Biochemist: The target is thioredoxin from a Dehalococcoidia bacterium.

Target sequence: MEQGFQERSQASESVTYDLTLPEGQAAGGVTRVLTRNGKKLEVKVPDEIRSGQTLRLRNALKLTDGRDGDILVRVRIGDGSEGAVEAVTDSTFEAQVLKAPLPVLVDFWAPWCGPCRTLSPVVERLATVYGARVRFCKLNVDENPLASRKYQVMSVPTILLFKHGQIAGMSVGAVSEGELRTRIESVLSGK

Starting nanobody: QVQLQESGGGLVQPGGSLRLSCTASESIFRRKAMGWYRQISGKERELVARINSGSGSTDYSDSVKGRFTITRDNTKNTVYLQMNSLKRGDTAVYYCNADLGSGEYDIDIWGQGTQVTVSS

Modelled complex:
């Protein structure tokens, strides 16, 4: 993680990084250097930016066909817990999901899963919207077979919503943002 | 953690109208420009409308010209998108956008999005 940057995804005309800043460093604005393909770019984070906001650096990415693309920088202030999708493992599942004080959305995914790549940006966007009321997690089923077996997750992507340590909702497949919003709102309004 | 607050999305029949609103902090609102992007399922986000903060000049994508109107209310730090004669192809998540400027390249940010669904 150089200067707080971590690459998260690359699309045909854009690349996305998470930028983690310590609490307090963002208060007066901050400049961080992103190094990509041997080239340095200064990223000026305005002091108005809050955790979970995404900066788009337009035309900052050189594409292989000679056109310019965009670099997206999702800013996380502090340890990055609010408004972010957290990795969860079989060993951390109880603490991160079952004993969480908030409802938890868990995205069961695998690196080989094409539809998972379609769903991932939707889940990340919803984490910025609902992050104060719902914890968002992702679990790699290849590396963490115990949780997927326990909850009988037979295909990816699968979304499970937990409330008070119990399943309160489920969505199988790469569903729309609207459908996920509806399921999240149902969990928040139930009981 | 959201500096742009959208509202006004929903379900509407073809030919109908909706008005989207986006409220920003004063410091964000008075930067270079405000506008709207949309993401139609399976596609990249695309510009819908933009209004320059200083001049008030507007820009629209070809697909919405004549049907959508962007306006701003400086006293409420709010931009509006009036969407008339809606078509099924307008179904998308609509994102408020703030162009912050900043020298060598433009930096902008988006809100969380509001769903607009046009269906019978």
């Amino acid at each position: 993680m150089e200067q707080g940057f971590q690459e998260r995804s690359q699309a045909s005309e854009s690349v996305t990084y998470d930028l983690t800043l310590p609490e307090g460093q963002a208060a007066g604005g901050v400049t961080r250097v992103l190094t990509r393909n041997g080239k340095k770019l200064e990223v000026k984070v305005p002091d108005e930016i809050r955790s979970g906001q995404t900066l788009r650096l337009r035309n900052a990415l050189k594409l292989t066909d000679g056109r310019d693309g965009d670099i997206l920088v999702r800013v996380r202030i502090g340890d990055g817990s609010e408004g972010a999708v957290e990795a969860v493992t079989d060993s951390t599942f109880e603490a991160q999901v079952l004993k969480a004080p908030l409802p938890v959305l868990v995205d069961f995914w695998a690196p080989w899963c094409g539809p998972c790549r379609t769903l991932s940006p939707v889940v990340e966007r919803l984490a910025t919207v609902y992050g104060a009321r719902v914890r968002f997690c992702k679990l790699n089923v290849d590396e963490n077979p115990l949780a997927s077996r326990k909850y009988q997750v037979m295909s990816v992507p699968t979304i499970l919503l937990f409330k008070h340590g119990q399943i309160a909702g489920m969505s199988v497949g790469a569903v729309s943002e609207g459908e996920l919003r509806t399921r999240i709102e149902s969990v928040l309004s139930g009981k | 953690q959201v500096q742009l607050q959208e509202s006004g999305g929903g379900l509407v029949q073809p030919g109908g109208s909706l008005r989207l609103s986006c409220t920003a902090s004063e410091s964000i609102f008075r930067r270079k420009a405000m506008g709207w992007y949309r993401q139609i399922s399976g596609k990249e986000r695309e510009l819908v409308a933009r209004i320059n903060s200083g001049s008030g000049s507007t820009d629209y994508s070809d697909s919405v010209k004549g049907r959508f109107t962007i306006t701003r209310d400086n006293t409420k730090n709010t931009v509006y998108l009036q969407m008339n004669s809606l078509k099924r192809g307008d179904t998308a998540v609509y994102y408020c956008n703030a162009d912050l400027g900043s020298g060598e390249y433009d930096i902008d940010i988006w809100g969380q999005g509001t769903q607009v669904t046009v269906s019978s």

Structural biologist: All structures and binding effects here come from a computer model's assessment of the interface, not from measurement.

Biochemist: Numbering sequentially along each chain, what do E104Y and I109L do in the nanobody's CDR3?

Structural biologist: The pair is predicted to be deleterious. Neither the start nor this variant docks in a reliable position, so contacts cannot explain it. The start remains our template, the design on which edits are made.

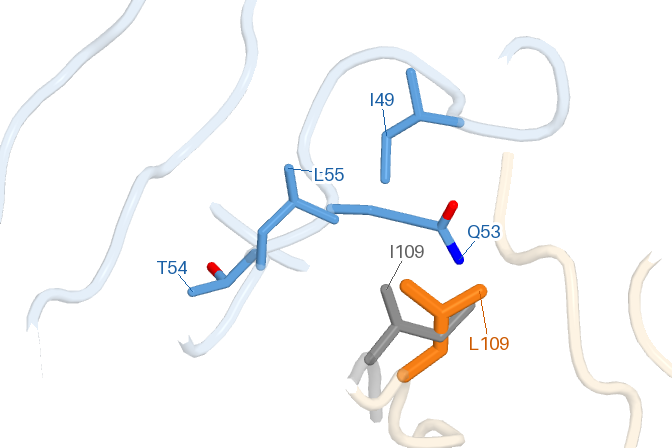
I109L near target Q53 and L55, with the old side chain gray, the new one orange and target residues blue. Each close-up shows one of several predicted models, with close polar atoms joined by dashes; some don't hold up in repeat predictions, and the text doesn't count them.

Biochemist: What about D106N with I107L, also in CDR3?

Structural biologist: Predicted affinity is lower. Removing a charge and shifting a hydrophobic branch still leaves the placement uncertain, and the template stays.

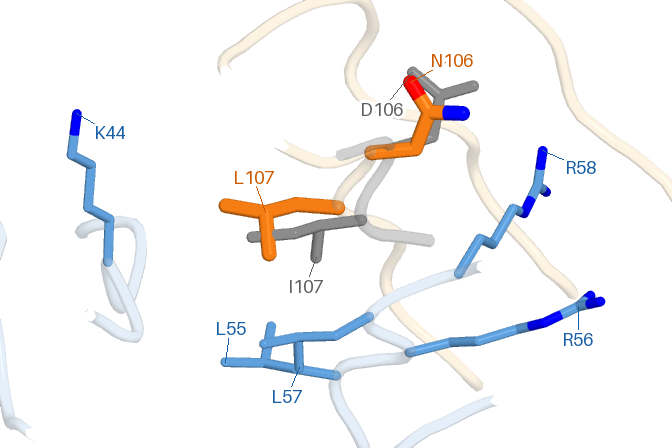
D106N and I107L with target R56, L57 and R58.

Biochemist: And Y105L alone?

Structural biologist: It is predicted to bind worse. Trading the aromatic ring for leucine yields no dependable interface to interpret.

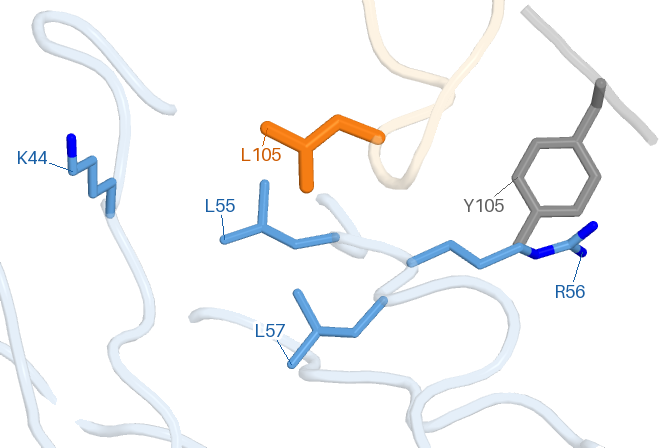
Y105L near target K44 and L57, with the old binder overlaid on the new pose.

Biochemist: Suppose we pair I107Y with D108E.

Structural biologist: That is a poorer predicted binder. Both side chains grow, but the docking is still unresolved, so neither edit is kept.

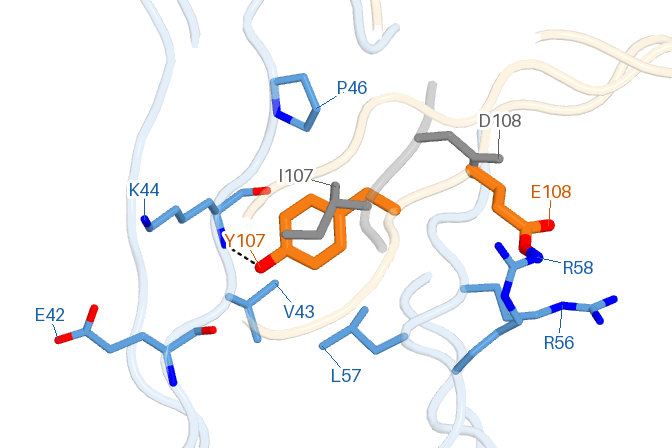
I107Y and D108E with target K44, R56 and R58.

Biochemist: How do Y105K and D106G fare together?

Structural biologist: The modelled interaction gets stronger, and this becomes the template. A defined pose appears, with the binder's G106 hydrogen-bonding backbone to backbone with R58, in a target loop, and K105 grazing target R58 and N59. Glycine may let the chains approach closely, though the two edits cannot be credited separately.

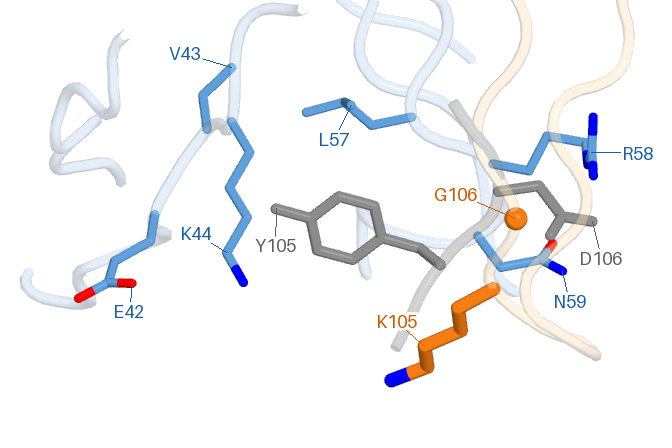
Y105K and D106G beside target L57, R58 and N59.

Biochemist: On that template, what does I107D do?

Structural biologist: Predicted affinity falls sharply. The binder's I107 rests against L57 on a target strand, and with aspartate the pose becomes unreliable. A short, charged group is probably a poor partner for that hydrocarbon surface.

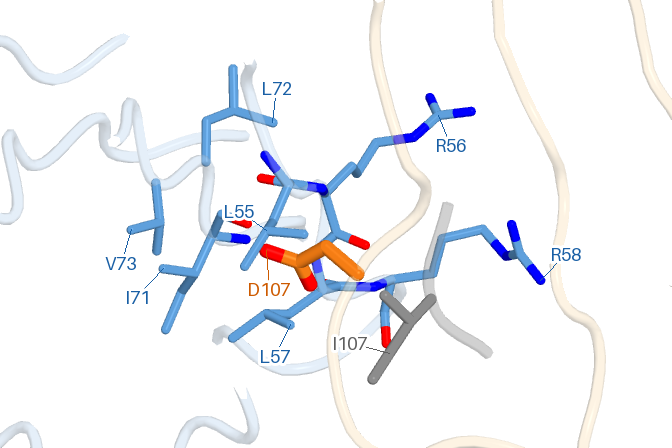
I107D near target L55 and L57, overlaid on the template's pose.

Biochemist: And D108E by itself?

Structural biologist: It is predicted to bind much worse. The binder's D108 pairs its backbone with target R56, packs against it and forms a salt bridge with it. Glutamate keeps the charge, yet the docking loses definition, which suggests that side-chain length matters.

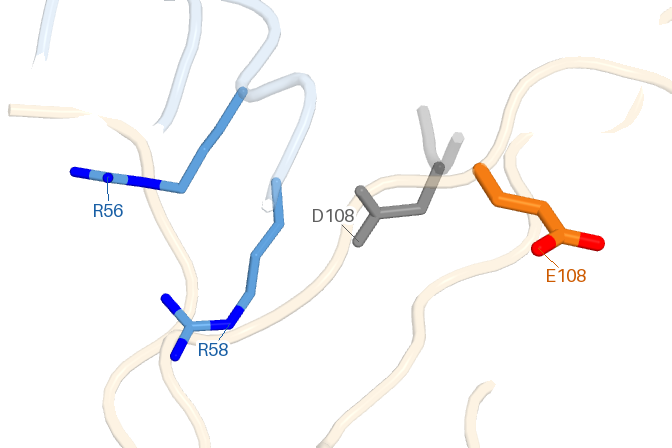
D108E with target R56 and R58.

Biochemist: What happens with L100M and G106N in CDR3?

Structural biologist: The modelled interaction weakens. In the template, L100 only brushes target P46, while G106 bonds to the R58 backbone. The variant has no settled pose. Asparagine may crowd that backbone pairing, but methionine could also contribute.

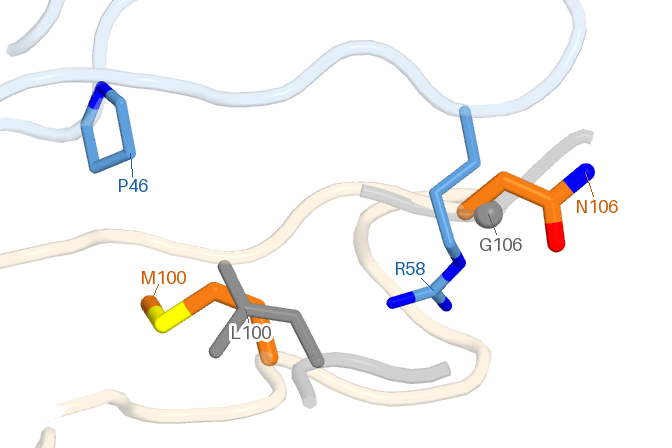
L100M and G106N with target P46 and R58.

Biochemist: What about S102G, in the same loop?

Structural biologist: It is predicted to be beneficial, and we carry it forward. Serine has no persistent target contact, and glycine merely skims R58. Its neighbours gain more: the G103 backbone hydrogen-bonds to target R58, and K105 to the backbone of target N59. Extra flexibility plausibly lets CDR3 fit around this target loop.

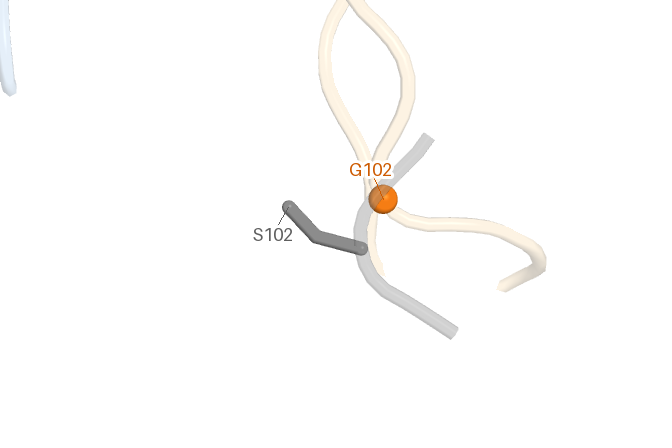
S102G, with no target residue close enough to draw.

Biochemist: How does E104Q with I107Y compare?

Structural biologist: It is a far poorer predicted binder, with no trustworthy placement. The template's E104 backbone bonds to target N59, and I107 packs against L57. Glutamine could keep a backbone bond, so I suspect the bulky tyrosine, although this pair does not isolate it.

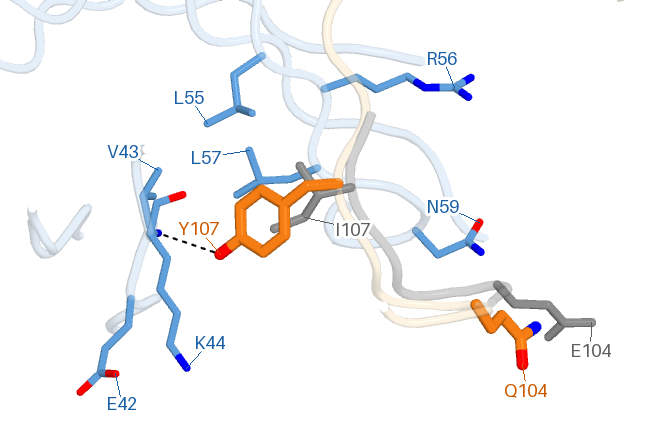
E104Q and I107Y with target L55, L57 and N59.

Biochemist: Over in CDR1, what does K32P do?

Structural biologist: Predicted affinity is higher, making this the template. Neither lysine nor proline makes lasting contact with the target. In the binder's framework, Q112 and the L4 backbone gain hydrogen bonds to target R50, while Q3 loses those to I49 and Q53. Proline restricts the backbone, so it may act indirectly through loop shape.

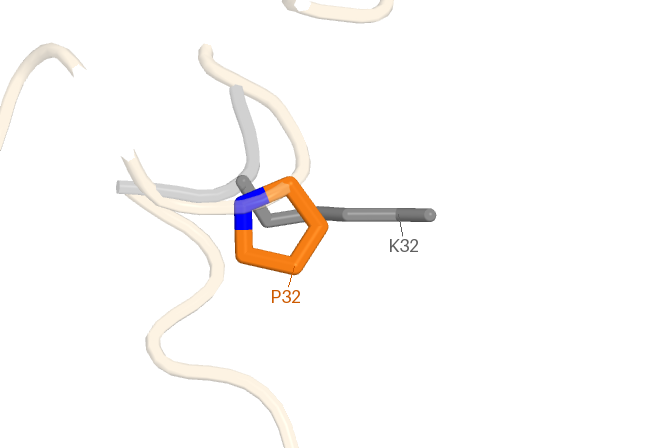
K32P, with no target residue near enough to show.

Biochemist: Back in CDR3, what about D99R and G103Y?

Structural biologist: Together they are predicted to be strongly deleterious. The binder's D99 forms a salt bridge with target R58, which also bonds to the G103 backbone. The variant has no clear pose. Arginine would put like charges together, and tyrosine could crowd the loop; either might be responsible.

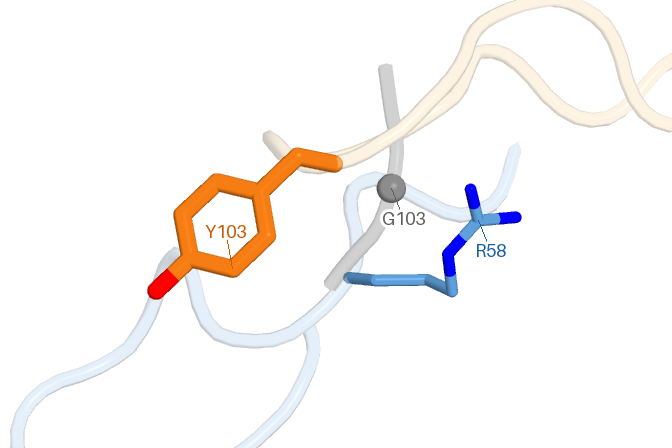
G103Y near target R58, overlaid on the template's pose.

Biochemist: And G106Q alone?

Structural biologist: The modelled interaction gets much weaker, and the pose containing G106's backbone bond to target R58 no longer holds up. Along with the asparagine variant, this suggests the position has little room for a side chain or needs glycine's backbone freedom.

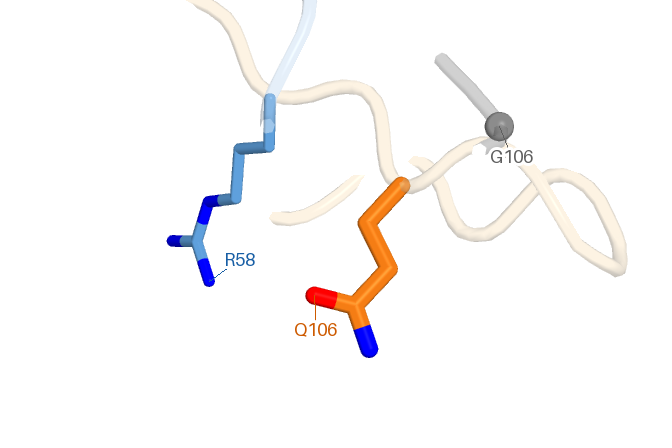
G106Q beside target R58.

Biochemist: What if N52R in CDR2 is combined with I109L?

Structural biologist: That is predicted to bind better and becomes the template. The binder's residue 52 has no consistent target contact before or after. At 109, isoleucine packs against target L55, whereas leucine reaches Q53 too. Binder Y37 also gains packing on R56, and the I107 backbone a hydrogen bond to R58. Leucine may fit this strand better, but it is never tested alone, and its earlier pairing with E104Y on the start is predicted to be deleterious.

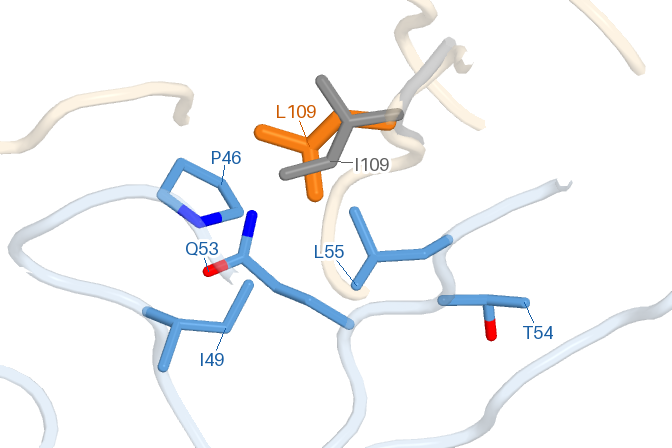
I109L with target Q53, T54 and L55.

Biochemist: How about D99A with G103N?

Structural biologist: Predicted affinity is far lower, and the docking becomes uncertain. Alanine cannot make D99's salt bridge to target R58, and asparagine may disturb G103's backbone bond to it. No charge reversal is needed for a large loss, but the two positions again change together.

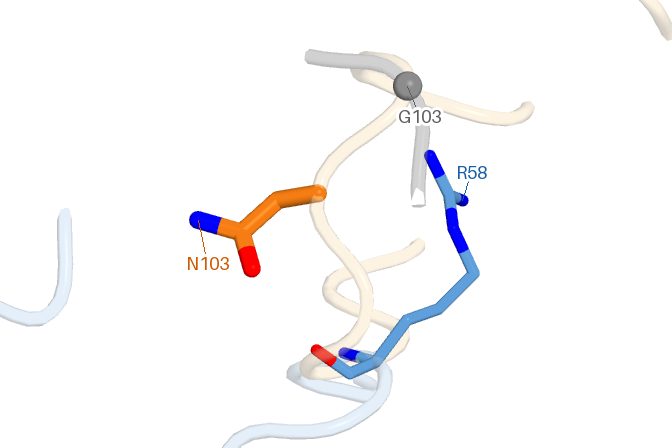
G103N near target R58, overlaid on the template's pose.

Biochemist: What does R31K do in CDR1?

Structural biologist: It is predicted to be about neutral. The positive charge is preserved, and neither side chain engages the target steadily. The template keeps arginine.

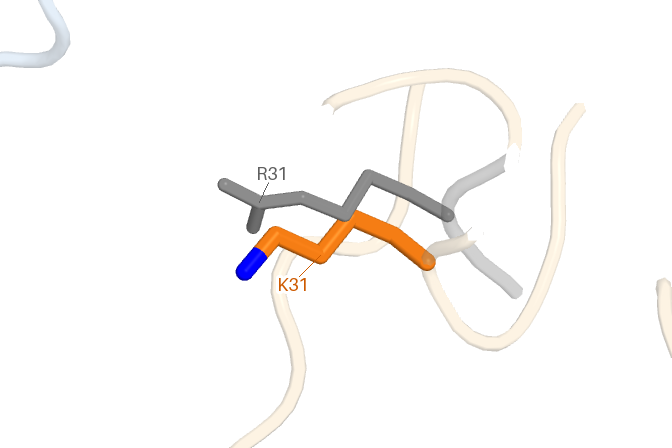
R31K, with no target residue within drawing range.

Biochemist: And D108Q in CDR3?

Structural biologist: It is predicted to bind far worse, with no reliable pose. In this template, D108 packs against and forms salt bridges with both target R56 and R58, besides pairing with the R56 backbone. Glutamine is longer and uncharged. Since glutamate also brings a large predicted loss, aspartate's short reach seems important, probably along with its charge.

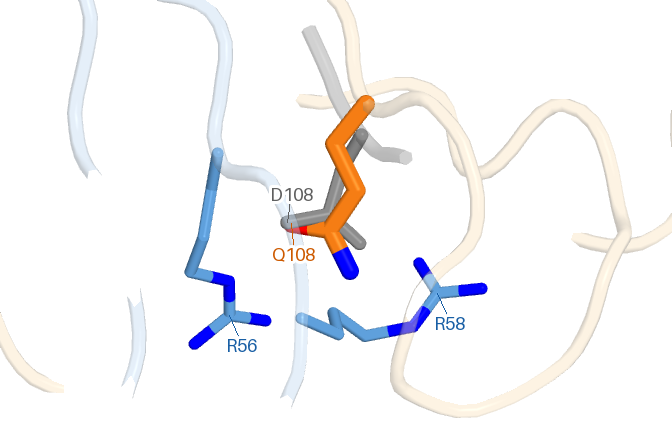
D108Q near target R56 and R58, overlaid on the template's pose.

Biochemist: Which design comes out best overall?

Structural biologist: The current template, carrying K32P, N52R, S102G, Y105K, D106G and I109L. It is predicted to bind far better than the start, with moderate confidence in the modelled interface.

Its sequence: QVQLQESGGGLVQPGGSLRLSCTASESIFRRPAMGWYRQISGKERELVARIRSGSGSTDYSDSVKGRFTITRDNTKNTVYLQMNSLKRGDTAVYYCNADLGGGEKGIDLWGQGTQVTVSS

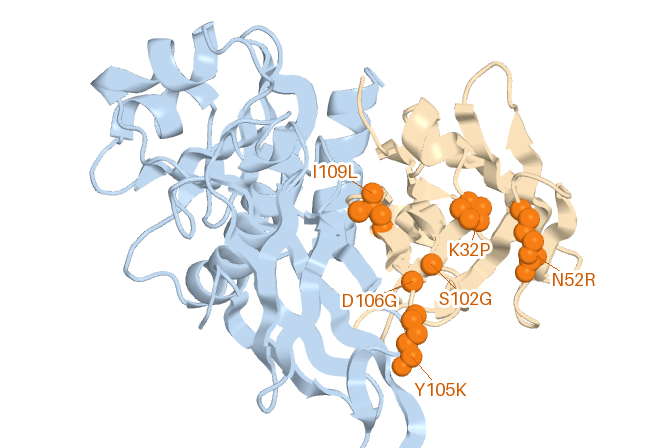
The whole final complex, with the target pale blue, the binder pale orange and side chains that differ from the start as orange spheres.

Biochemist: So what does this target want from a binder?

Structural biologist: The predictions favor a CDR3 that lies along the target's strand from Q53 to L57 and fits around the following loop at R58 and N59. Backbone hydrogen bonds carry much of this, from binder G106 to R58, D108 to R56 and W110 to T54.

For side chains, they favor aspartate at binder 108, facing R56 and R58, and probably at 99, facing R58. Hydrophobic residues suit the target's leucines: isoleucine at 107 against L57, and leucine or isoleucine at 109 against L55. Glycine is favored at 102 and 106, and possibly 103. Proline at 32 appears to help indirectly.

The binder's framework extends the interface, with W110 packing against target T54, R56 and L72, Q112 bonding to R50 and R133, and T114, Q115 and T117 meeting the helix around R181. These positions are never edited, so their preferences are unknown.

The predictions argue against lengthening D108 even with its charge intact, putting aspartate or probably tyrosine at 107, adding a side chain at 106, or replacing D99 and G103 together.